The target is a bacterial VRR-NUC domain protein.

Target sequence: MEEQKLEQTFKRAVLNHGGLALKLITPGYAGIPDRLAILPGGRVAFVEMKRPGGKPRPLQVKRHEQLRQLGCDVAVIDSNERLGAWLAERWLL

Starting nanobody binder, numbered sequentially along the chain: QVQLQESGGGLVQAGGSLRLSCAVSGITSNDYFAYWYRQAPGKQRELVAIIFPGGTTYYADSAKGRFTISRDNTKNTVYLQMDNLKPEDTAVYYCNAFNSAGSYWGQGTQVTVSS

Folding the sequences together gives this model.
């Protein structure tokens, strides 16, 4: 329930900043973050939504590191405050 | 039903101050993000400031040190205190609030700063 509310807020926030918030499904490749944010200027971020205090599972951690090694932006968002910081970091940079 | 109403705009001389208010009805005071944006004639809308549900704030570079965003949860009102105003701050200022249920905009309030 908390994760679903946070996901809806994430989608609204990305739309408010002129972006697209997509659900990412990768058959045959487990552990990839479940959301993709596309922001103005062609910026792309992988986002893992978690309920408060939630942590990525081990395979997700491995995939996050693989993506970061390739130069991708990967974030874990587990609160409205973390979401807000994530937005400000990308909007204000 | 959710409604946002801005007020407090007007004409002010350079170096002066204004406080904008955004009265929010139809949302609980604790679970929404609040933004102030501005749009000058012929320009794109730009972010001015953000206040998060937990009270953390962020400011665009053009606003840092001069503008302060705040909220009064008992009145369900978001404020933008604007100090040391410059002609370049002339714009229509909009408040925006959003949460998991929706994104809501006010009608805007005009701020005009004369030299």
């Amino acid at each position: 329930m908390e994760e679903q509310k946070l996901e809806q807020t994430f989608k609204r926030a990305v739309l408010n900043h002129g972006g697209l918030a997509l659900k990412l499904i990768t058959p045959g490749y487990a552990g990839i973050p479940d959301r993709l944010a596309i922001l103005p200027g062609g910026r792309v971020a992988f986002v893992e939504m978690k309920r408060p205090g939630g942590k990525p599972r081990p395979l997700q951690v491995k995939r996050h590191e693989q993506l970061r090694q390739l130069g991708c932006d990967v974030a874990v968002i587990d609160s409205n405050e973390r979401l807000g910081a994530w937005l400000a970091e990308r909007w204000l940079l | 039903q959710v409604q946002l109403q801005e007020s407090g705009g007007g004409l002010v001389q350079a170096g002066g101050s204004l406080r904008l208010s955004c009265a929010v009805s139809g949302i609980t005071s604790n679970d929404y993000f609040a933004y102030w944006y501005r749009q000058a004639p012929g320009k794109q809308r730009e972010l001015v400031a953000i206040i998060f549900p937990g009270g953390t704030t962020y400011y665009a570079d053009s606003a840092k040190g001069r503008f302060t965003i705040s909220r009064d949860n008992t009145k369900n009102t978001v404020y933008l205190q604007m100090d040391n105003l410059k002609p370049e701050d002339t714009a229509v200022y909009y408040c925006n609030a959003f949460n998991s249920a929706g994104s809501y905009w006010g009608q805007g309030t005009q701020v005009t700063v004369s030299s």

All structures and binding outcomes here are computed predictions, with no experiment behind them.

The first mutant changes the binder's glycine 54 to serine in CDR2 and alanine 101 to glutamate in CDR3. Note that the pair greatly improves predicted affinity. Gly54 has no steady contact, whereas serine brings a hydroxyl and hydrogen bonds to target Glu81, and the binder's Phe52 now also rests against that glutamate. Position 101 bonds to target Arg12 through its backbone both before and after, though a negative charge may suit the neighboring arginine. Neither edit can be credited alone. Both are kept, and this mutant becomes the template, the design on which further edits are made and judged.

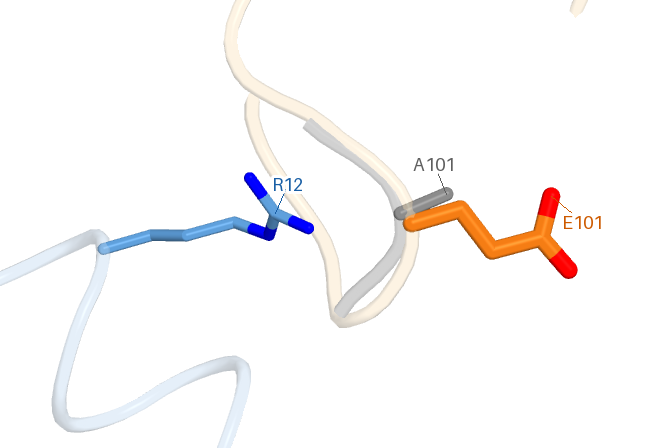
Alanine 101 to glutamate beside target Arg12, with the old side chain in gray, the new one in orange and the target in blue. These views use one predicted model apiece and draw its polar contacts as dashes; a bond that most other predictions lack is treated as absent in the text.

The next mutant takes phenylalanine 33 to serine in CDR1 and asparagine 99 to arginine in CDR3. Predicted binding worsens sharply, and no reliable bound arrangement emerges. In the template, Phe33 lies against target Thr9, Asn80, Leu83 and Gly84, while the backbone of Asn99 bonds to target Arg12. Serine probably cannot cover the ring's patch, and a new arginine may repel Arg12, but the two effects cannot be separated.

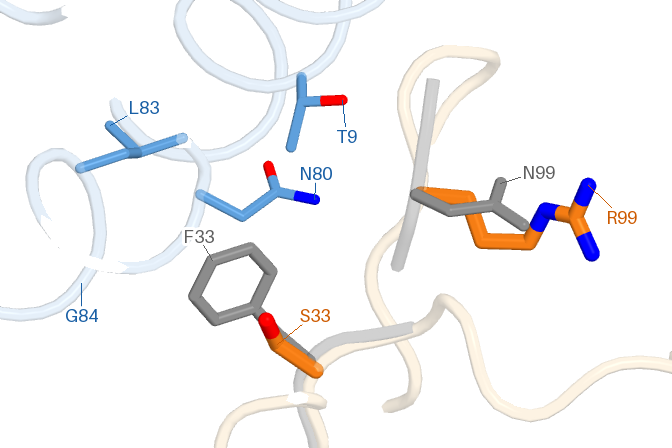
Phenylalanine 33 to serine and asparagine 99 to arginine, laid onto the template's pose, with target Thr9, Asn80, Leu83 and Gly84.

Now threonine 57 goes to alanine in CDR2, and asparagine 99 to aspartate. Modeling suggests that the binder gains affinity. Position 57 has no steady contact in either form, and Asp99 gives up the backbone bond to target Arg12, only grazing that residue and Thr9. The new contacts are elsewhere: binder Leu47, in the framework, meets target Trp91, and binder Ile50 meets target Leu87. Aspartate may complement the charge of Arg12, but the local contacts do not explain the gain. Both edits enter the template.

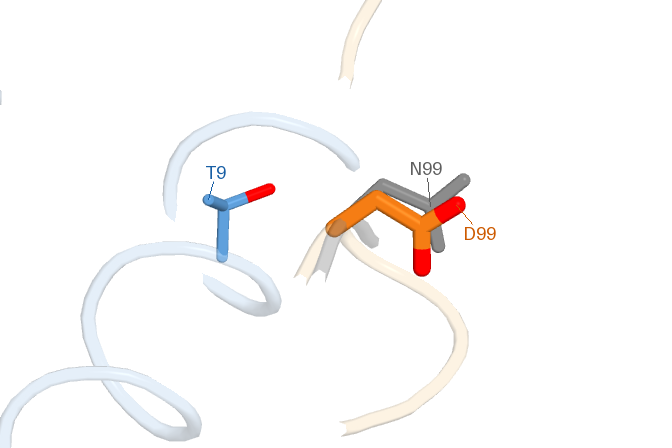
Asparagine 99 to aspartate near target Thr9.

Consider phenylalanine 33 to isoleucine on its own. Against the template, its predicted affinity is far lower. The ring's contacts with target Thr9, Asn80, Leu83 and Gly84 give way to a complex that cannot be modeled with confidence. Since isoleucine is also hydrophobic, greasiness alone appears insufficient, and the size and flat shape of phenylalanine probably matter. The template keeps Phe33.

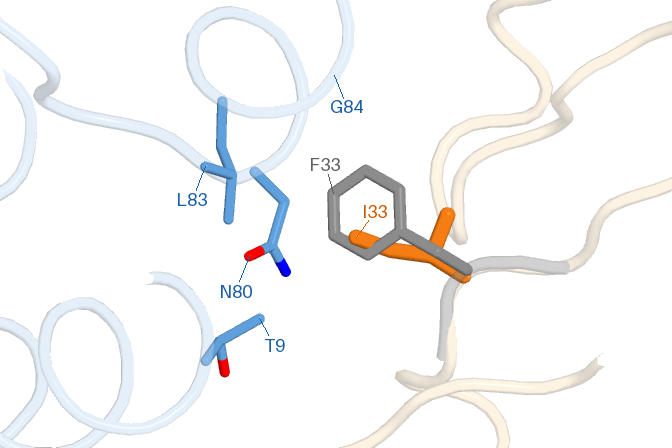
Phenylalanine 33 to isoleucine among target Thr9, Asn80, Leu83 and Gly84.

Another mutant combines serine 54 to arginine with asparagine 96 to glutamate in CDR3. The computed effect on binding is strongly unfavorable, and the binder finds no convincing placement. In the template, Ser54 hydrogen bonds to target Glu81, and Asn96 to target Asn16. Arginine might seem a natural partner for Glu81, but both edits put long, charged side chains where short, neutral ones already reach. Either could be responsible, and neither is kept.

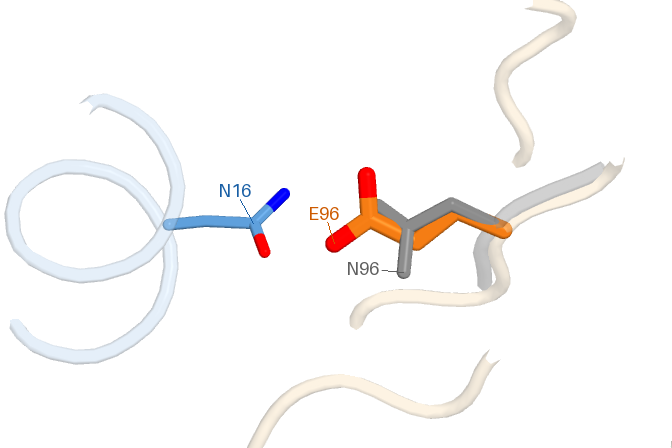
Asparagine 96 to glutamate, laid onto the template's pose, beside target Asn16.

Take phenylalanine 52 to histidine in CDR2 together with phenylalanine 98 to glutamate in CDR3. The call is that predicted binding is far down, with no trustworthy model of the complex. Phe52 rests on target Glu81, Gly84 and Ala85, and Phe98 on target Thr9, Ala13 and Leu87. Burying a carboxylate against that second, largely nonpolar patch is likely to be costly, although the histidine may contribute too. The template is unchanged.

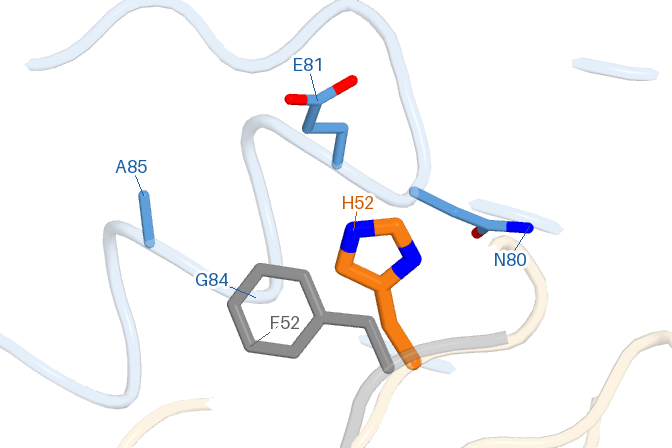
Phenylalanine 52 to histidine beside target Asn80, Glu81, Gly84 and Ala85.

Next comes isoleucine 50 to valine in CDR2. Note that this edit greatly weakens predicted affinity. Ile50 sits against target Leu87 and Leu92, while valine, shorter by one carbon, makes no steady contact. Binder Leu47, Phe52 and Phe98 also lose their respective contacts with target Trp91, Glu81 and Leu87. The reach of isoleucine may therefore help seat the surrounding interface, and it stays in the template.

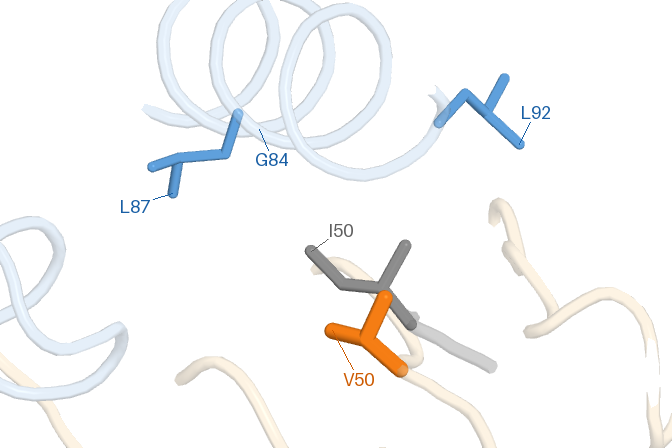
Isoleucine 50 to valine facing target Gly84, Leu87 and Leu92.

In CDR3, the following mutant changes serine 103 to glutamine. Binding is expected to worsen greatly. Ser103 hydrogen bonds to target Asn16, whereas with glutamine the binder's position on the target becomes uncertain. Glutamine can also form hydrogen bonds, so the likelier difficulty is its greater bulk in a tight space. Serine is retained.

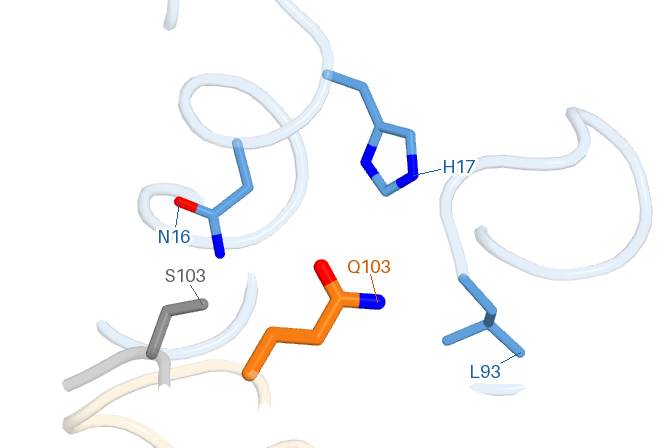
Serine 103 to glutamine near target Asn16, His17 and Leu93.

Now consider phenylalanine 52 to threonine. Modeling suggests that the binder gains affinity for the target. The ring lies across target Glu81, Gly84 and Ala85, while threonine concentrates on Glu81, both touching it and hydrogen bonding to it. Nearby, binder Phe33 picks up target Leu87, Ile50 picks up target Ala88, and Tyr58 picks up target Gly84, although binder Phe98 lets go of Leu87. A small hydroxyl side chain plausibly suits the carboxylate and lets its neighbors settle closer. Thr52 joins the template.

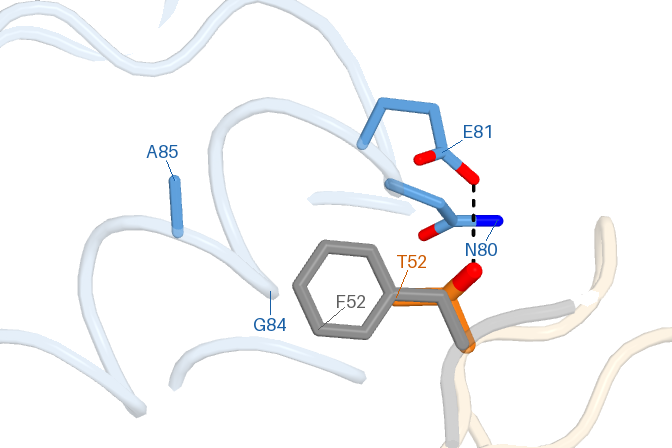
Phenylalanine 52 to threonine beside target Asn80, Glu81, Gly84 and Ala85.

The next mutant pairs phenylalanine 33 to tryptophan with serine 100 to alanine in CDR3. Its computed affinity is lower than the template's. Tryptophan touches the same target residues as phenylalanine. Alanine keeps target Gln8 but loses the serine's contact with target Lys5 and its backbone bond to target Thr9. In CDR2, Tyr58 gains a bond to the backbone of target Ala85, but Thr52 and Ser54 lose theirs to target Glu81, and Pro53 leaves target Asn80. The larger ring may displace that loop, though the alanine could matter as well. Neither edit is kept.

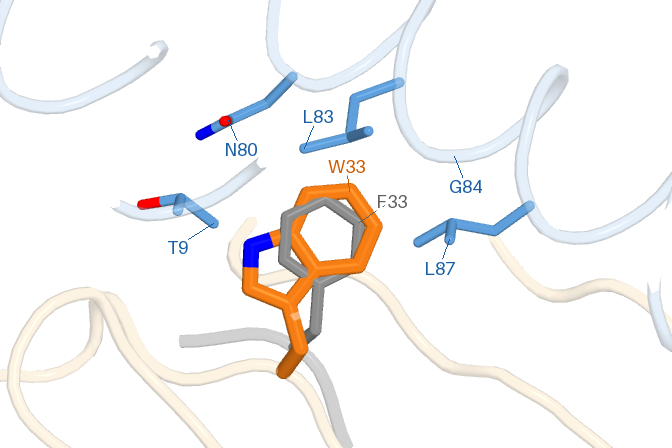
Phenylalanine 33 to tryptophan among target Thr9, Asn80, Leu83, Gly84 and Leu87.

For asparagine 96 to threonine, the predicted effect on binding is unfavorable. The asparagine hydrogen bonds to target Asn16, and threonine makes no lasting contact, probably because its polar group does not reach as far. Binder Tyr35 also loses its bond to target His17, and Ile50 its contact with target Ala88. A new backbone bond from binder Asp99 to target Arg12 apparently does not compensate, and Asn96 stays.

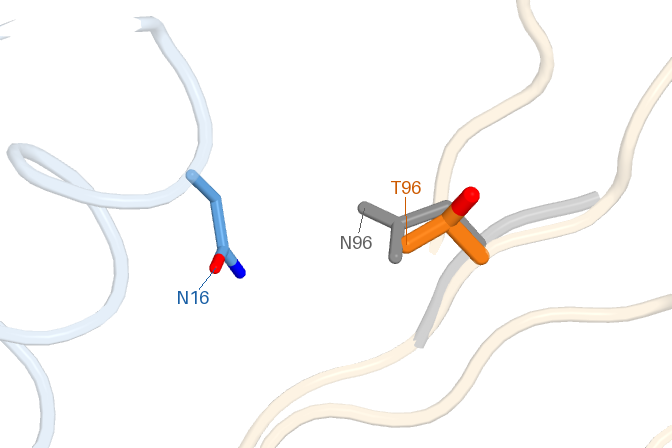
Asparagine 96 to threonine opposite target Asn16.

Here tyrosine 58 goes to isoleucine in CDR2, and serine 100 to glutamate. The call is that modeled binding is down sharply. Tyr58 spans target Gly84, Ala85 and Ala88, small residues that offer a ring a flat stretch of helix, and isoleucine misses Ala85. Glu100 still touches target Lys5 and Gln8, but its backbone bond moves from target Thr9 to Arg12. Binder Phe33 also loses target Gly84. These modest shifts do not fully explain so large a drop or show which edit causes it. Both are discarded.

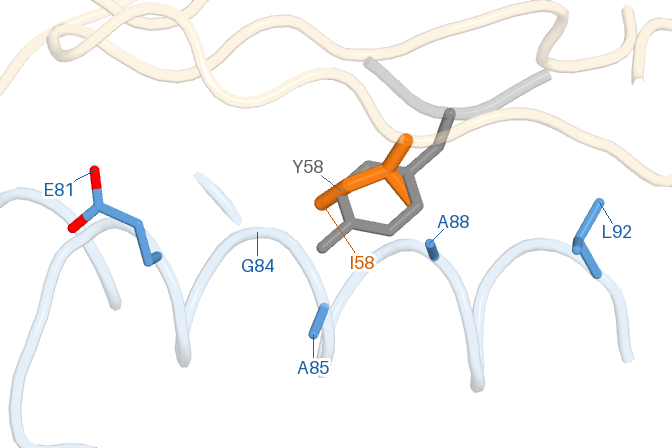
Tyrosine 58 to isoleucine with target Glu81, Gly84, Ala85, Ala88 and Leu92.

Another mutant joins phenylalanine 33 to tryptophan with proline 53 to leucine in CDR2. Note that predicted affinity weakens greatly, and no dependable complex results. In the template, both Phe33 and Pro53 touch target Asn80, so enlarging them together may crowd one spot. Removing proline could also loosen the loop. The edits are not separated, and the template keeps both original residues.

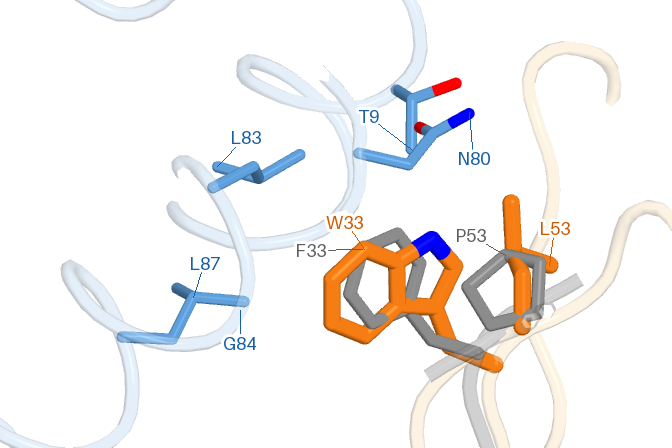
Phenylalanine 33 to tryptophan and proline 53 to leucine, with target Thr9, Asn80, Leu83, Gly84 and Leu87.

Isoleucine 50 to valine is now made on the template that carries Thr52. Predicted binding worsens, though less severely than before. Ile50 here reaches target Leu87, Ala88 and Leu92, and valine holds on to Leu92 alone. The direction is the same in both backgrounds, which supports the idea that the extra carbon fills useful hydrophobic space. Isoleucine remains.

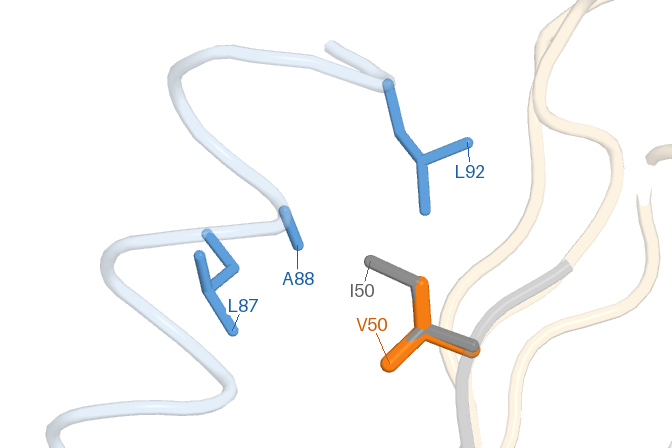
Isoleucine 50 to valine facing target Leu87, Ala88 and Leu92.

Within CDR3, take serine 100 to isoleucine and glycine 102 to alanine. Modeling suggests that the binder roughly retains its affinity. Ser100 touches target Lys5 and Gln8 and has a backbone bond to Thr9, whereas Ile100 touches target Gln8 and Thr9 and has backbone bonds to Gln8 and Arg12. Position 102 only brushes target Arg12 either way. Binder Phe98 trades target Thr9 for Asn16 and Leu87, and binder Phe33 loses target Gly84. Gains and losses seem to balance, and the template stands.

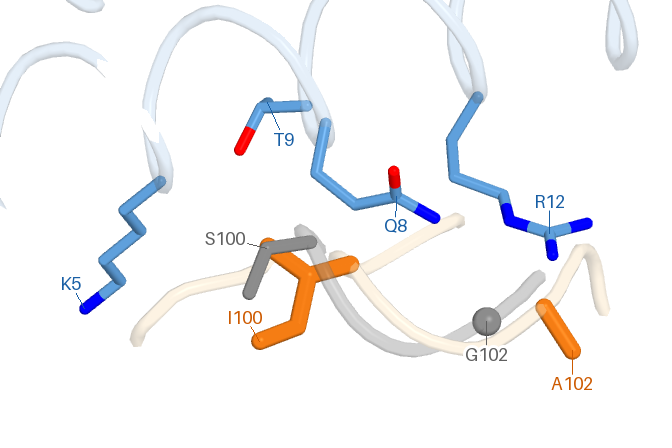
Serine 100 to isoleucine and glycine 102 to alanine, along target Lys5, Gln8, Thr9 and Arg12.

The mutant with tyrosine 35 to phenylalanine, in CDR1, has lower predicted affinity than the template. The ring still lies against target His17, but without the hydroxyl it cannot hydrogen bond there. Binder Tyr37, in the framework, takes up a bond and a contact with His17, and binder Asp99 gains a backbone bond to target Arg12. Meanwhile binder Asp31 loses its salt bridge to target Lys5, and Phe33 loses target Leu87. The replacement bond appears not to make up for these losses, so Tyr35 is kept.

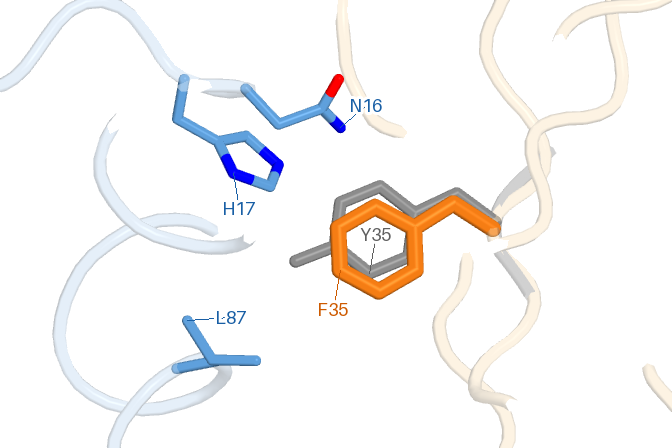
Tyrosine 35 to phenylalanine near target Asn16, His17 and Leu87.

Next are phenylalanine 33 to leucine and tyrosine 35 to lysine. Their computed effect on binding is strongly unfavorable. Leucine retains only target Asn80 and Leu83 from the ring's patch, and lysine replaces the tyrosine's hold on target His17 with faint contact there and at Asn16. Binder Asp31 shifts from target Lys5 toward Asn80, and binder Ser54 gains a backbone bond to target Glu81, but Tyr58 loses target Gly84 and Asn96 its bond to target Asn16. Removing both rings probably leaves the interface poorly filled. Neither edit goes forward.

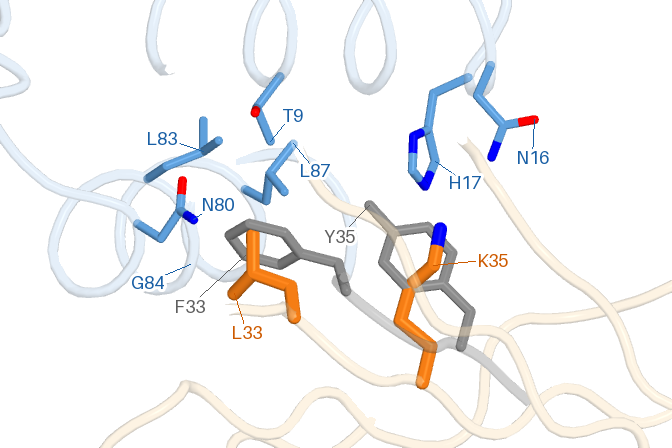
Phenylalanine 33 to leucine and tyrosine 35 to lysine, with target Thr9, Asn16, His17, Asn80, Leu83, Gly84 and Leu87.

For serine 103 to alanine, the call is that predicted binding is about flat. The hydrogen bond to target Asn16 gives way to a glancing touch, and binder Phe33 loses target Gly84. Compare glutamine at the same position: small size seems to matter more here than the hydrogen bond does. The template keeps its serine.

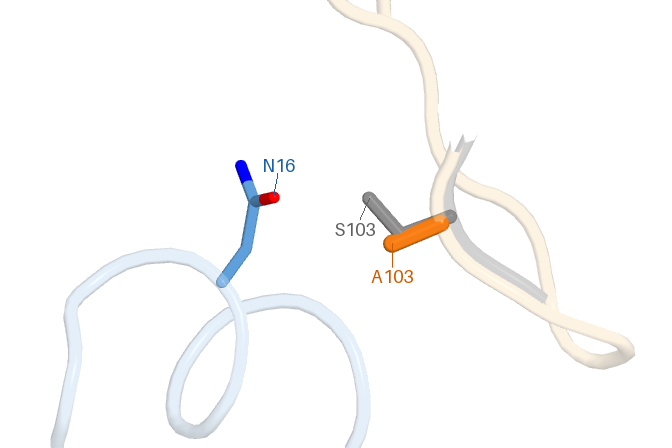
Serine 103 to alanine beside target Asn16.

The best design overall is therefore the template carrying glycine 54 to serine, alanine 101 to glutamate, threonine 57 to alanine, asparagine 99 to aspartate and phenylalanine 52 to threonine. It is predicted to bind far better than the starting nanobody, and its interface is modeled with confidence.

Final sequence: QVQLQESGGGLVQAGGSLRLSCAVSGITSNDYFAYWYRQAPGKQRELVAIITPSGTAYYADSAKGRFTISRDNTKNTVYLQMDNLKPEDTAVYYCNAFDSEGSYWGQGTQVTVSS

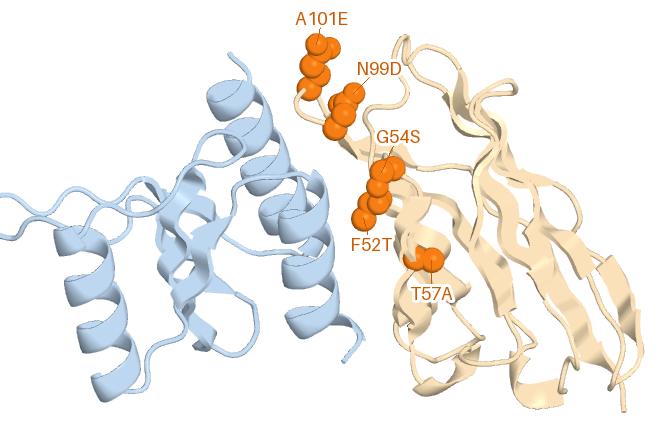
The whole final complex, with the target in pale blue, the binder in pale orange and the side chains that differ from the start as orange spheres.

On this helical target surface, the predictions favor a closely fitted hydrophobic center. Binder Phe33 covers target Thr9, Asn80, Leu83, Gly84 and Leu87, and binder Ile50 reaches target Leu87, Ala88 and Leu92. The rings of binder Tyr58 and Phe98, along with Pro53, also seem worth preserving, although each is changed only alongside another edit.

Around that center, they favor polar groups of matching reach: small hydroxyl side chains at binder positions 52, 54 and 56 for target Glu81, tyrosine at 35 for target His17, and asparagine at 96 for target Asn16. Binder Asp31 pairs with target Lys5, and acidic residues at 99 and 101 appear welcome near target Arg12, though neither is isolated. Position 103 does best when small, and position 100 accepts isoleucine, at least with alanine at 102. The predictions argue against replacing Phe33, shortening Ile50 or Asn96, removing the hydroxyl of Tyr35 and putting a long side chain at 103. Less certainly, because the evidence comes from paired edits, they also discourage long charged residues at binder positions 35, 54, 96 and 98.